Design review: a minibinder against a sea lamprey fucolectin domain

The target is the fucolectin tachylectin-4 pentraxin-1 domain-containing protein of the sea lamprey, Petromyzon marinus.

Target sequence: IVVYGEAMQSSTAGPDHNASKAIDGTNGTNFCSGMCSATSYEWEPWFCITLDDVYTVDAVSITNRDDTEGIRLFGVHIKVGEWSNHSKNALCAGDIFVTPGQSVRFPCQSQLGRYVFIVIPGRMDSLSLCQVKLDVRAD

Starting binder sequence, the first parent: QKIIEYNPKSSENLREMLIPFVKAYAKHFKEFSERVIKVLESESDDEEDEEKLKELEKEAKKLGPPALFIIKMAKRVKRLKREEKRQ

A model of the two together, with the target as the first chain:
């Protein structure tokens, strides 16, 4: 099913790495070619897809950059809910990781949400995502 | 590009996901990573593996967050394996 969403992130490392790069429908993993989103190096960086309505979220798939910096994508939480503050939303999958260059599908618990967050909790880091895809159902 | 299905309750799924991640980390810290991979490739969950992970955890504290995460996940693989044996 086709669903409209907009991407935001906590900060943007540069003009070629804005949040929309993670939802542009490509499966590219080349960071230097501008295929991926990236936040600045900061405390607890986050990425968020805001959907046009509330949906049941069955899974979130993440594709990671294929270079040495891709090792940063660990200890990540995927949160789904109706709050624009991710700390109030339910956990789809916690403490996850994605190997550089790989795509992983993370099943959720059929949580209802308008917001899908990907967060690095509890440290300074940069969050980079080359593709985020959602498996959703109308509520 | 092939997509991997995550299953947080399967020791085999987590082990198969984690080994490539540790190999990617090895580009930074080869000796540590090789020792962790040997523990993960061992399909045992015995006392020897737990002692090796305790030693590696001490080293991981010096190496920083990615190494600590790797040890946390390796311990989880062994815990899940033990739980699977009891079922």
């Amino acid at each position: 099913i086709v669903v409209y969403g907009e991407a935001m992130q906590s900060s943007t490392a540069g003009p070629d790495h804005n949040a929309s790069k993670a939802i542009d429908g490509t499966n590219g993993t080349n960071f230097c070619s501008g295929m991926c989103s990236a936040t600045s190096y900061e405390w607890e960086p986050w990425f968020c897809i805001t959907l046009d309505d509330v949906y049941t979220v069955d899974a979130v798939s993440i594709t990671n950059r294929d270079d040495t910096e891709g090792i940063r994508l660990f200890g990540v939480h995927i949160k789904v809910g109706e709050w624009s503050n991710h700390s109030k939303n339910a956990l789809c999958a916690g403490d996850i990781f994605v190997t550089p260059g790989q795509s992983v599908r993370f099943p959720c618990q059929s949580q209802l949400g308008r917001y899908v967050f990907i967060v690095i909790p509890g440290r300074m880091d940069s969050l980079s995502l080359c593709q985020v895809k959602l498996d959703v159902r109308a509520d | 590009q092939k997509i991997i299905e995550y299953n947080p309750k399967s020791s085999e799924n987590l082990r198969e996901m984690l080994i490539p991640f540790v190999k990617a980390y090895a580009k930074h810290f080869k000796e540590f990573s090789e020792r962790v991979i040997k523990v993960l490739e061992s399909e045992s969950d015995d006392e020897e593996d737990e002692e090796k992970l305790k030693e590696l955890e001490k080293e991981a504290k010096k190496l920083g967050p990615p190494a600590l995460f790797i040890i946390k996940m390796a311990k989880r693989v062994k815990r899940l394996k033990r739980e699977e044996k009891r079922q």

The structures here are computer models, and the binding outcomes are likewise estimates computed from predicted interfaces; none of it has been measured.

The first round puts methionine in place of Gln1, isoleucine in place of Met17 and threonine in place of Pro66. Applied to this binder, the set is predicted to be strongly detrimental to binding the target, so the parent is kept. In the parent, Met17 on the first helix lies against the target's Phe97 and Val104, Pro66 on the fourth helix covers the target's Phe74, and Gln1 only grazes Gly101. The new complex has no reliable modelled placement, so the contacts cannot say which replacement does the harm.

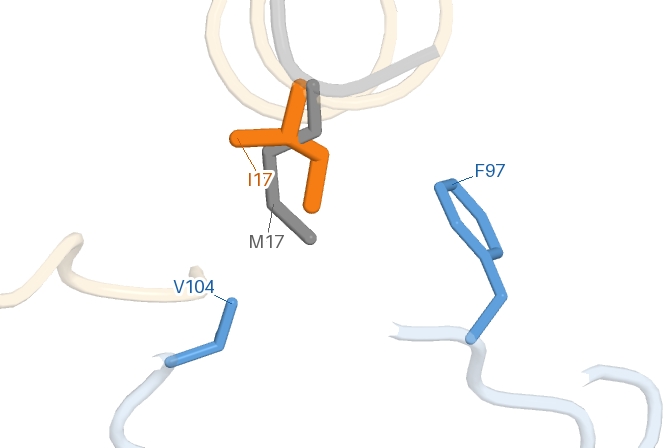
Isoleucine in place of Met17, with the old side chain in gray, the new one in orange and the target's Phe97 and Val104 in blue. Here and below, any dashes link polar atoms that lie close in one sampled model; the text counts only contacts that most of the models share.

The next round combines leucine in place of Ile4, alanine in place of Glu5 and methionine in place of Phe69. Carrying all three, the binder is predicted to attach to the target far less firmly, and the parent stands. Ile4 and Glu5 sit in the opening loop: Ile4 pairs backbone to backbone with the target's Ser103 and Arg105 and rests on Val104, while Glu5 forms a salt bridge with Arg105. Phe69, on the fourth helix, covers Phe74, Gly75, Asp95 and Phe97. The modelled pose is again unreliable, but alanine has no charge to offer Arg105, which may be part of the loss.

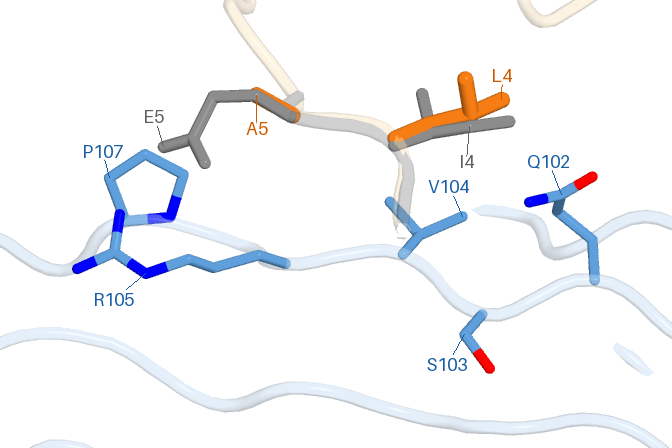
Leucine in place of Ile4 and alanine in place of Glu5, near the target's Ser103, Val104 and Arg105.

Here tyrosine stands in place of Gln1, leucine in place of Glu5 and histidine in place of Phe21. For binding to the target, this set is predicted to be heavily detrimental; the parent is unchanged. Phe21, on the first helix, nestles among the target's Ile71, Phe74, Phe97 and Val98, and its backbone hydrogen-bonds to Thr99. No dependable pose shows what histidine does there. Leucine, like alanine before it, cannot form the salt bridge to Arg105, a plausible share of the cost.

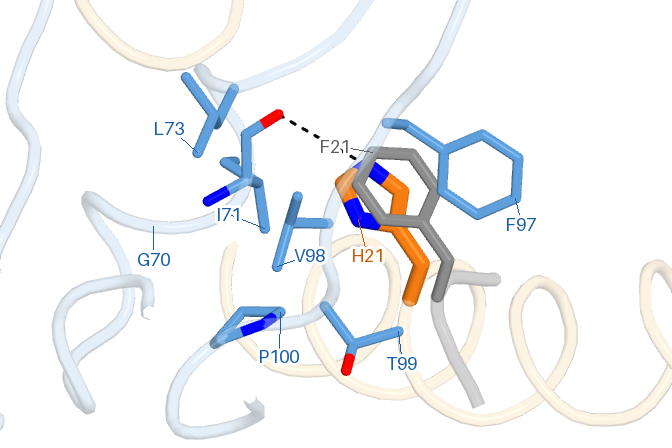
Histidine in place of Phe21, near the target's Ile71, Phe97, Val98 and Thr99.

This round makes one replacement, glutamate in place of Arg79 near the end of the fourth helix. Computed against the parent, the outcome is strongly positive for predicted binding, and the glutamate is carried forward in a new parent. Neither side chain keeps a lasting contact with the target. The replacement reverses a charge, but the contacts do not explain the gain.

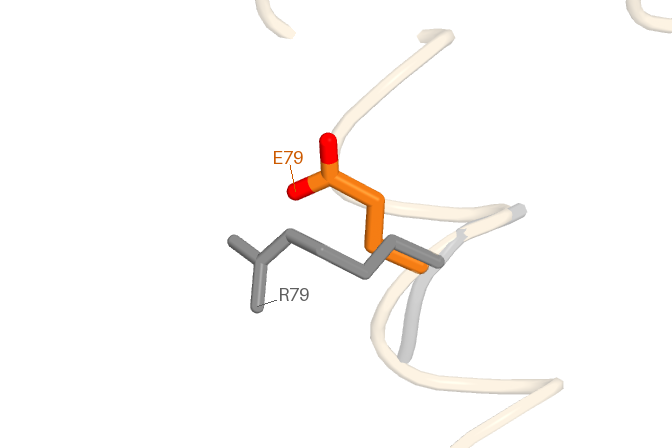
Glutamate in place of Arg79, with no target residue close enough to be drawn.

Four replacements come together next: asparagine for Ile4, tryptophan for Leu18, threonine for Pro20 and histidine for Lys27. Applied to this binder, they are predicted to be severely detrimental to binding the target, and the parent remains. Ile4 touches the target's Gln102 and Val104 besides its backbone pairing, and Leu18 rests on Phe97. Pro20 and Lys27 have only slight contact, with Thr99 and Gln102 and with Thr68 respectively. The new pose is too uncertain to read, though asparagine's polar side chain is probably a poor partner for Val104.

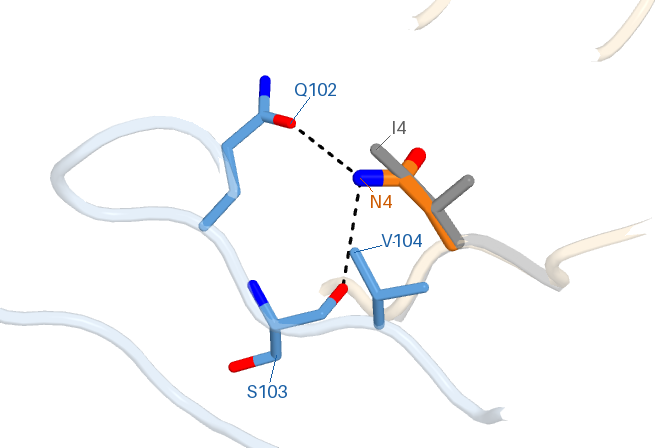
Asparagine in place of Ile4, near the target's Gln102, Ser103 and Val104.

Now alanine replaces Tyr6, asparagine replaces Met17 and arginine replaces Lys75. Carrying these, the binder is expected to attach to the target much less firmly, so the parent holds. Tyr6 had covered the target's Ile96, Phe106 and Pro107 and paired through its backbone with Arg105; Ala6 keeps none of this. Asn17 still meets Phe97 but loses Val104, and residue 75 touches nothing steadily in either form. The whole binder shifts. Asn7 and Asn13 gain hydrogen bonds to the backbone of Pro107 and Phe97, and Lys9 reaches Pro107, but Ile3 leaves Ser103, Val104 and Arg105. Asparagine's polarity may suit the greasy surface at 17 badly, yet the three effects are not separated.

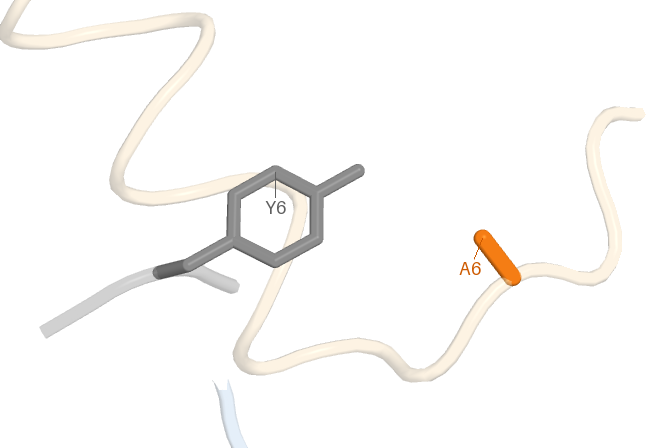
Alanine in place of Tyr6, with the old binder laid onto the new pose and no target residue close enough to be drawn.

This round brings lysine in place of Leu14, alanine in place of Phe21 and glutamate in place of Phe69. For binding to the target, the set is predicted to be profoundly detrimental, and the parent is retained. Leu14 and Phe69 both press on the target's Phe97, and Phe21 fills the neighbouring patch around Ile71 and Phe74. The modelled placement cannot be trusted. One likely problem is Glu69, which would bring a negative charge close to the target's Asp95.

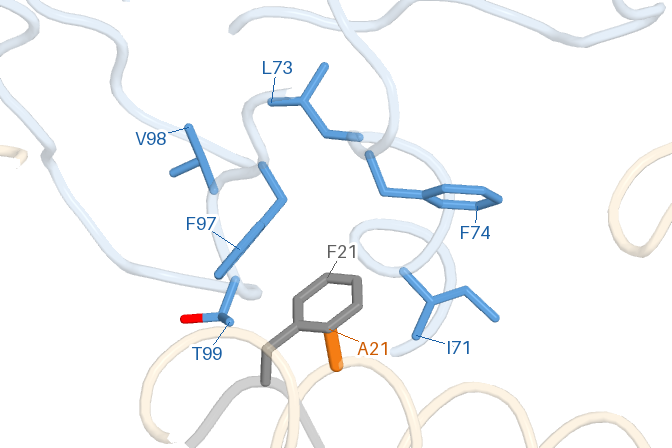
Alanine in place of Phe21, near the target's Ile71, Phe74, Phe97 and Thr99.

A single replacement follows, tyrosine in place of His28 on the first helix. Computed against the parent, it comes out strongly negative for predicted binding, and the parent stays. His28 only brushes the target's Thr68 and Ile71, whereas Tyr28 settles on Thr68. That is more contact at Thr68, not less, so the contacts leave the drop unexplained.

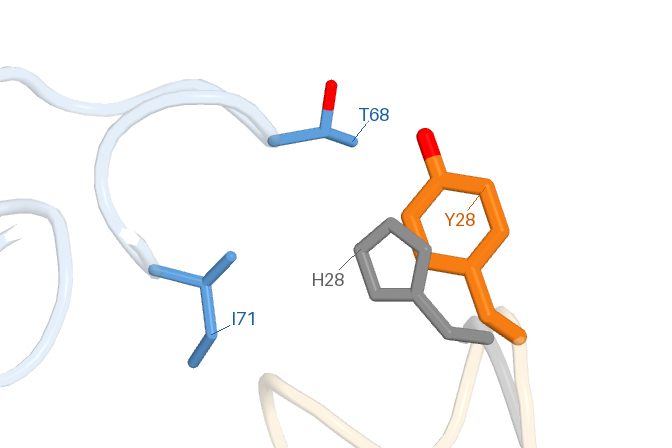
Tyrosine in place of His28, near the target's Thr68 and Ile71.

Three changes on the first helix are made together: tyrosine in place of Phe21, leucine in place of Tyr25 and threonine in place of Lys27. Applied to this binder, they are predicted to be beneficial for binding the target, and all three join the new parent. Tyr21 gains a side-chain hydrogen bond to the backbone of Ile71 and keeps Ile71, Phe97 and the backbone bond to Thr99, but gives up Phe74 and Val98. Leu25 touches Ile71 more lightly than Tyr25 did, and Thr27 loses a slight contact with Thr68. The new hydrogen bond may help, though the trio cannot be split.

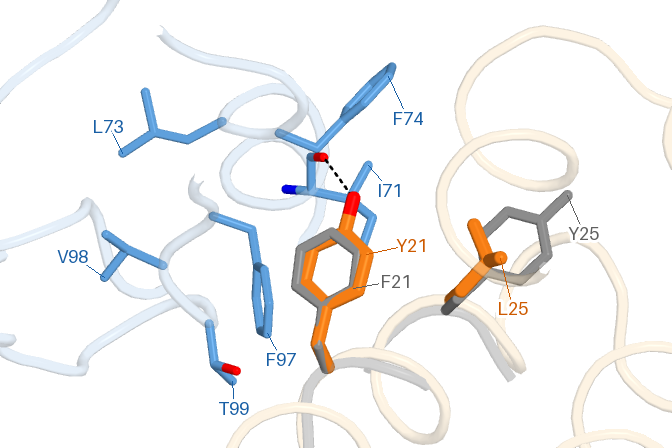
Tyrosine in place of Phe21 and leucine in place of Tyr25, near the target's Ile71, Phe74, Phe97 and Thr99.

Methionine in place of Phe69 is now tried alone. Carrying it, the binder is predicted to attach to the target less firmly, and the parent keeps its phenylalanine. Met69 still covers the target's Phe74 and Phe97 but loses Gly75 and Asp95, and the binder's Met17 lets go of Val104. Methionine has no aromatic ring to set against those two phenylalanines, which may explain the loss.

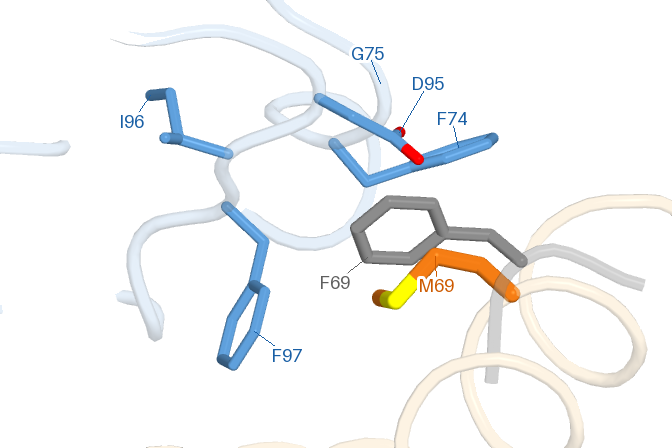
Methionine in place of Phe69, near the target's Phe74, Gly75, Asp95 and Phe97.

Phenylalanine in place of Glu5 is also tested by itself. For binding to the target, it is predicted to be markedly detrimental, so Glu5 stays in the parent. The salt bridge to Arg105 disappears. Phe5 lands on the target's Gly94, Tyr6 pairs with Gly94 through its backbone, and Ile3 loses Ser103, Val104 and Arg105. Losing the charge opposite Arg105 is the likeliest reason.

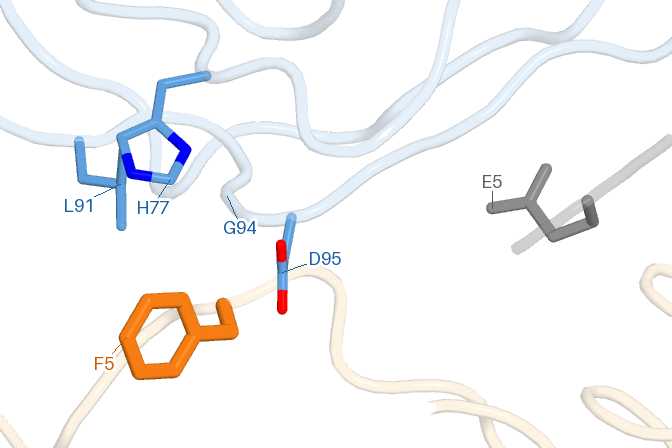
Phenylalanine in place of Glu5, with the old binder laid onto the new pose, near the target's Gly94 and Asp95.

This set has valine in place of Ile4, phenylalanine in place of Tyr21 and alanine in place of Pro66. Computed against the parent, it comes out flat for predicted binding, and none of the three is carried forward. Val4 keeps its backbone pairing and Gln102 but not Val104. Phe21 gives up the side-chain hydrogen bond to Ile71 and regains Phe74 and Val98. Ala66 still covers Phe74. Gains and losses may simply offset each other.

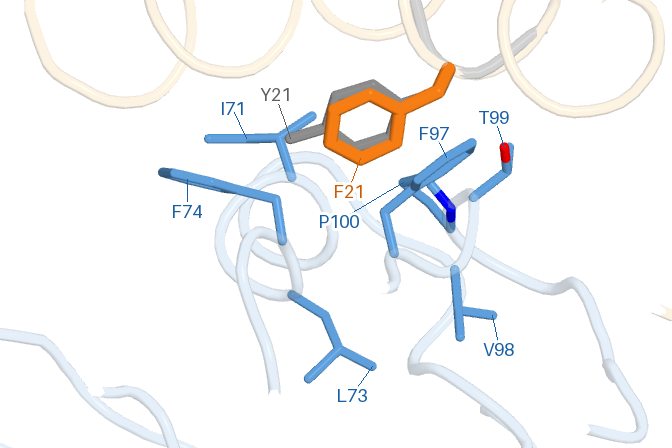
Phenylalanine in place of Tyr21, near the target's Ile71, Phe74, Phe97 and Val98.

Next come proline in place of Ile4, glutamine in place of Tyr6, phenylalanine in place of Tyr21 and tyrosine in place of Leu25. Applied to this binder, the four are predicted to be very detrimental to binding the target, and the parent is untouched. Pro4 keeps its backbone pairing with Arg105 but loses Ser103, Gln102 and Val104. Gln6 gains Phe97, including a hydrogen bond to its backbone, but leaves Ile96 and Pro107. Phe21 recovers Phe74 and Val98, Tyr25 sits more fully on Ile71, and Glu5 reaches Pro107. Proline has no backbone hydrogen to give, which probably weakens the pairing at position 4.

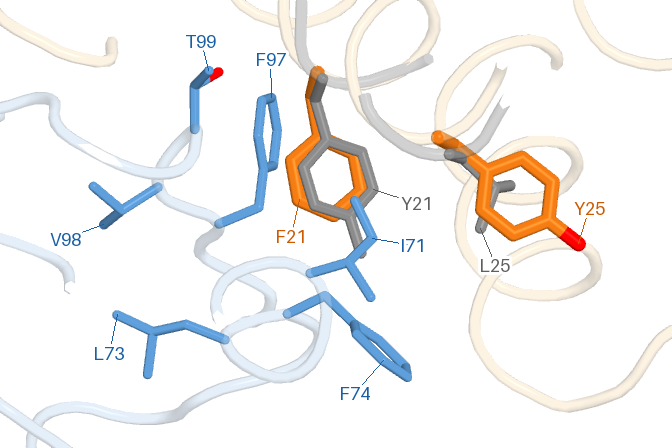
Phenylalanine in place of Tyr21 and tyrosine in place of Leu25, near the target's Ile71, Phe74 and Phe97.

Isoleucine in place of Lys72, on the fourth helix, is a lone replacement. Carrying it, the binder is expected to attach to the target less firmly, and Lys72 remains in the parent. The lysine's salt bridge with the target's Asp95 is gone, and Ile72 finds no steady partner. An uncharged side chain cannot answer Asp95, which fits the loss.

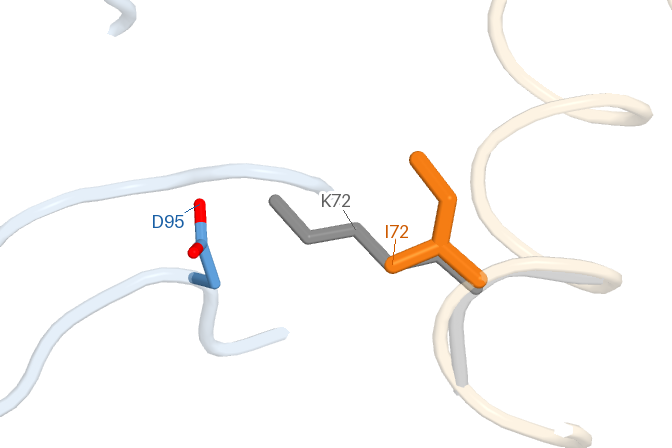
Isoleucine in place of Lys72, near the target's Asp95.

This round pairs tyrosine in place of Met17 with leucine in place of Tyr21 and isoleucine in place of Pro66. For binding to the target, the set is predicted to be detrimental, and the parent stays. Tyr17 adds Phe106 and a side-chain hydrogen bond to the backbone of Phe97. Leu21 keeps Ile71 and Phe97 but loses the side-chain hydrogen bond, while Ile66 adds Ile71 to Phe74. Elsewhere, Leu14 leaves Phe97 and Ala24 leaves Pro100. The larger side chain at 17 may disturb its neighbours, but the contacts do not settle it.

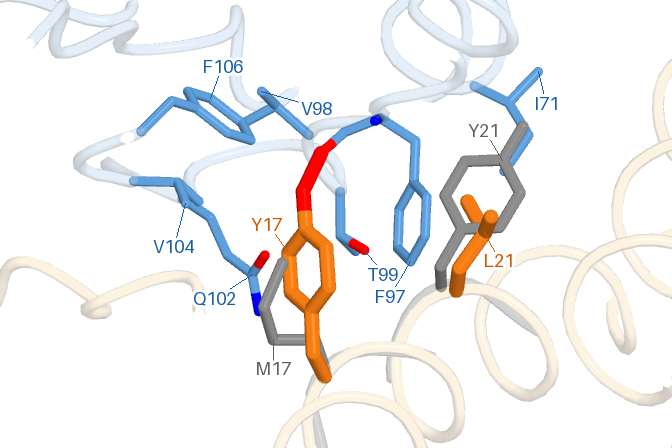
Tyrosine in place of Met17 and leucine in place of Tyr21, near the target's Ile71, Phe97, Val104 and Phe106.

Alanine in place of Tyr6, phenylalanine in place of Tyr21, tyrosine in place of His28 and valine in place of Pro66 arrive together. Computed against the parent, the outcome is positive for predicted binding, and all four are carried forward. Ala6 keeps its backbone pairing with Arg105 and its contact with Phe106, losing Ile96 and Pro107. Phe21 now meets Ile71, Phe74, Phe97, Val98 and Thr99. Tyr28 hydrogen-bonds to the backbone of Thr68 and covers Thr68 and Ile71, Thr27 joins it on Thr68, and Val66 keeps Phe74. Met17 loses Val104. The fuller contact at 21 and 28 may contribute, but no replacement can be credited alone.

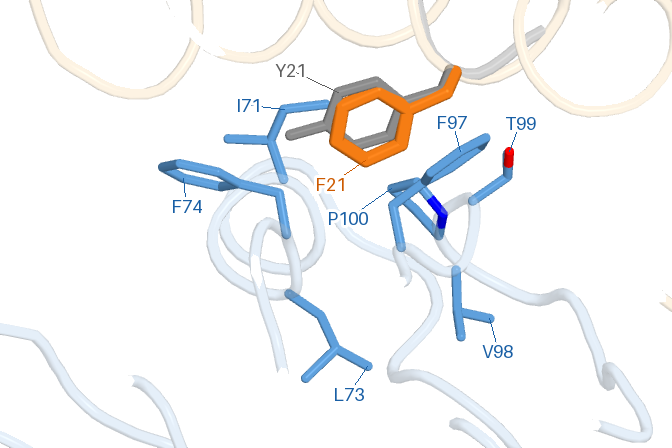
Phenylalanine in place of Tyr21, near the target's Ile71, Phe74, Phe97, Val98 and Thr99.

This last parent is the best design overall, predicted to bind far better than the starting one. It carries Ala6, Leu25, Thr27, Tyr28, Val66 and Glu79, with phenylalanine back at position 21.

Final binder sequence: QKIIEANPKSSENLREMLIPFVKALATYFKEFSERVIKVLESESDDEEDEEKLKELEKEAKKLGPVALFIIKMAKRVKELKREEKRQ

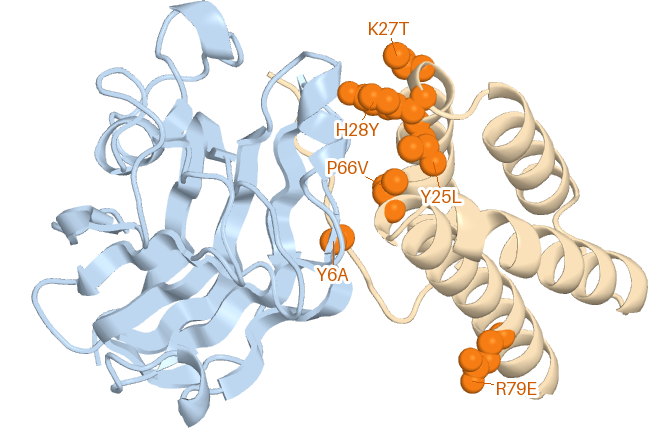
The whole final complex, with the target in pale blue, the binder in pale orange and the side chains that differ from the start as orange spheres.

What the predictions favor is a greasy core with a charge pair at either side. Phe69 belongs over the target's Phe74 and Phe97: methionine alone weakens predicted binding, and glutamate appears only in a losing set. Position 21 favors an aromatic side chain. Phenylalanine and tyrosine both occur in improved designs, while histidine, alanine and leucine occur only in losing sets. Leu14, Met17 and Leu18 also line Phe97, and every set that changes one of them loses, though none of those changes is tested alone.

The charges matter too. Glu5 should stay opposite the target's Arg105, since every uncharged replacement loses, phenylalanine even by itself. Lys72 should stay opposite Asp95. In the opening loop, Ile4 is the safe choice; valine is tolerated in a neutral set, while leucine, asparagine and proline appear only in losing ones.

Other positions are less settled. Position 66 accepts proline, alanine or valine over Phe74, while threonine and isoleucine appear only in losing sets. Alanine at 6 and tyrosine at 28 each feature in both a loss and a gain, so their value seems to depend on their surroundings. Glu79 is strongly favored for reasons the contacts do not show. Above all, avoid removing the charges at 5 and 72 or trimming the aromatic ring at 69.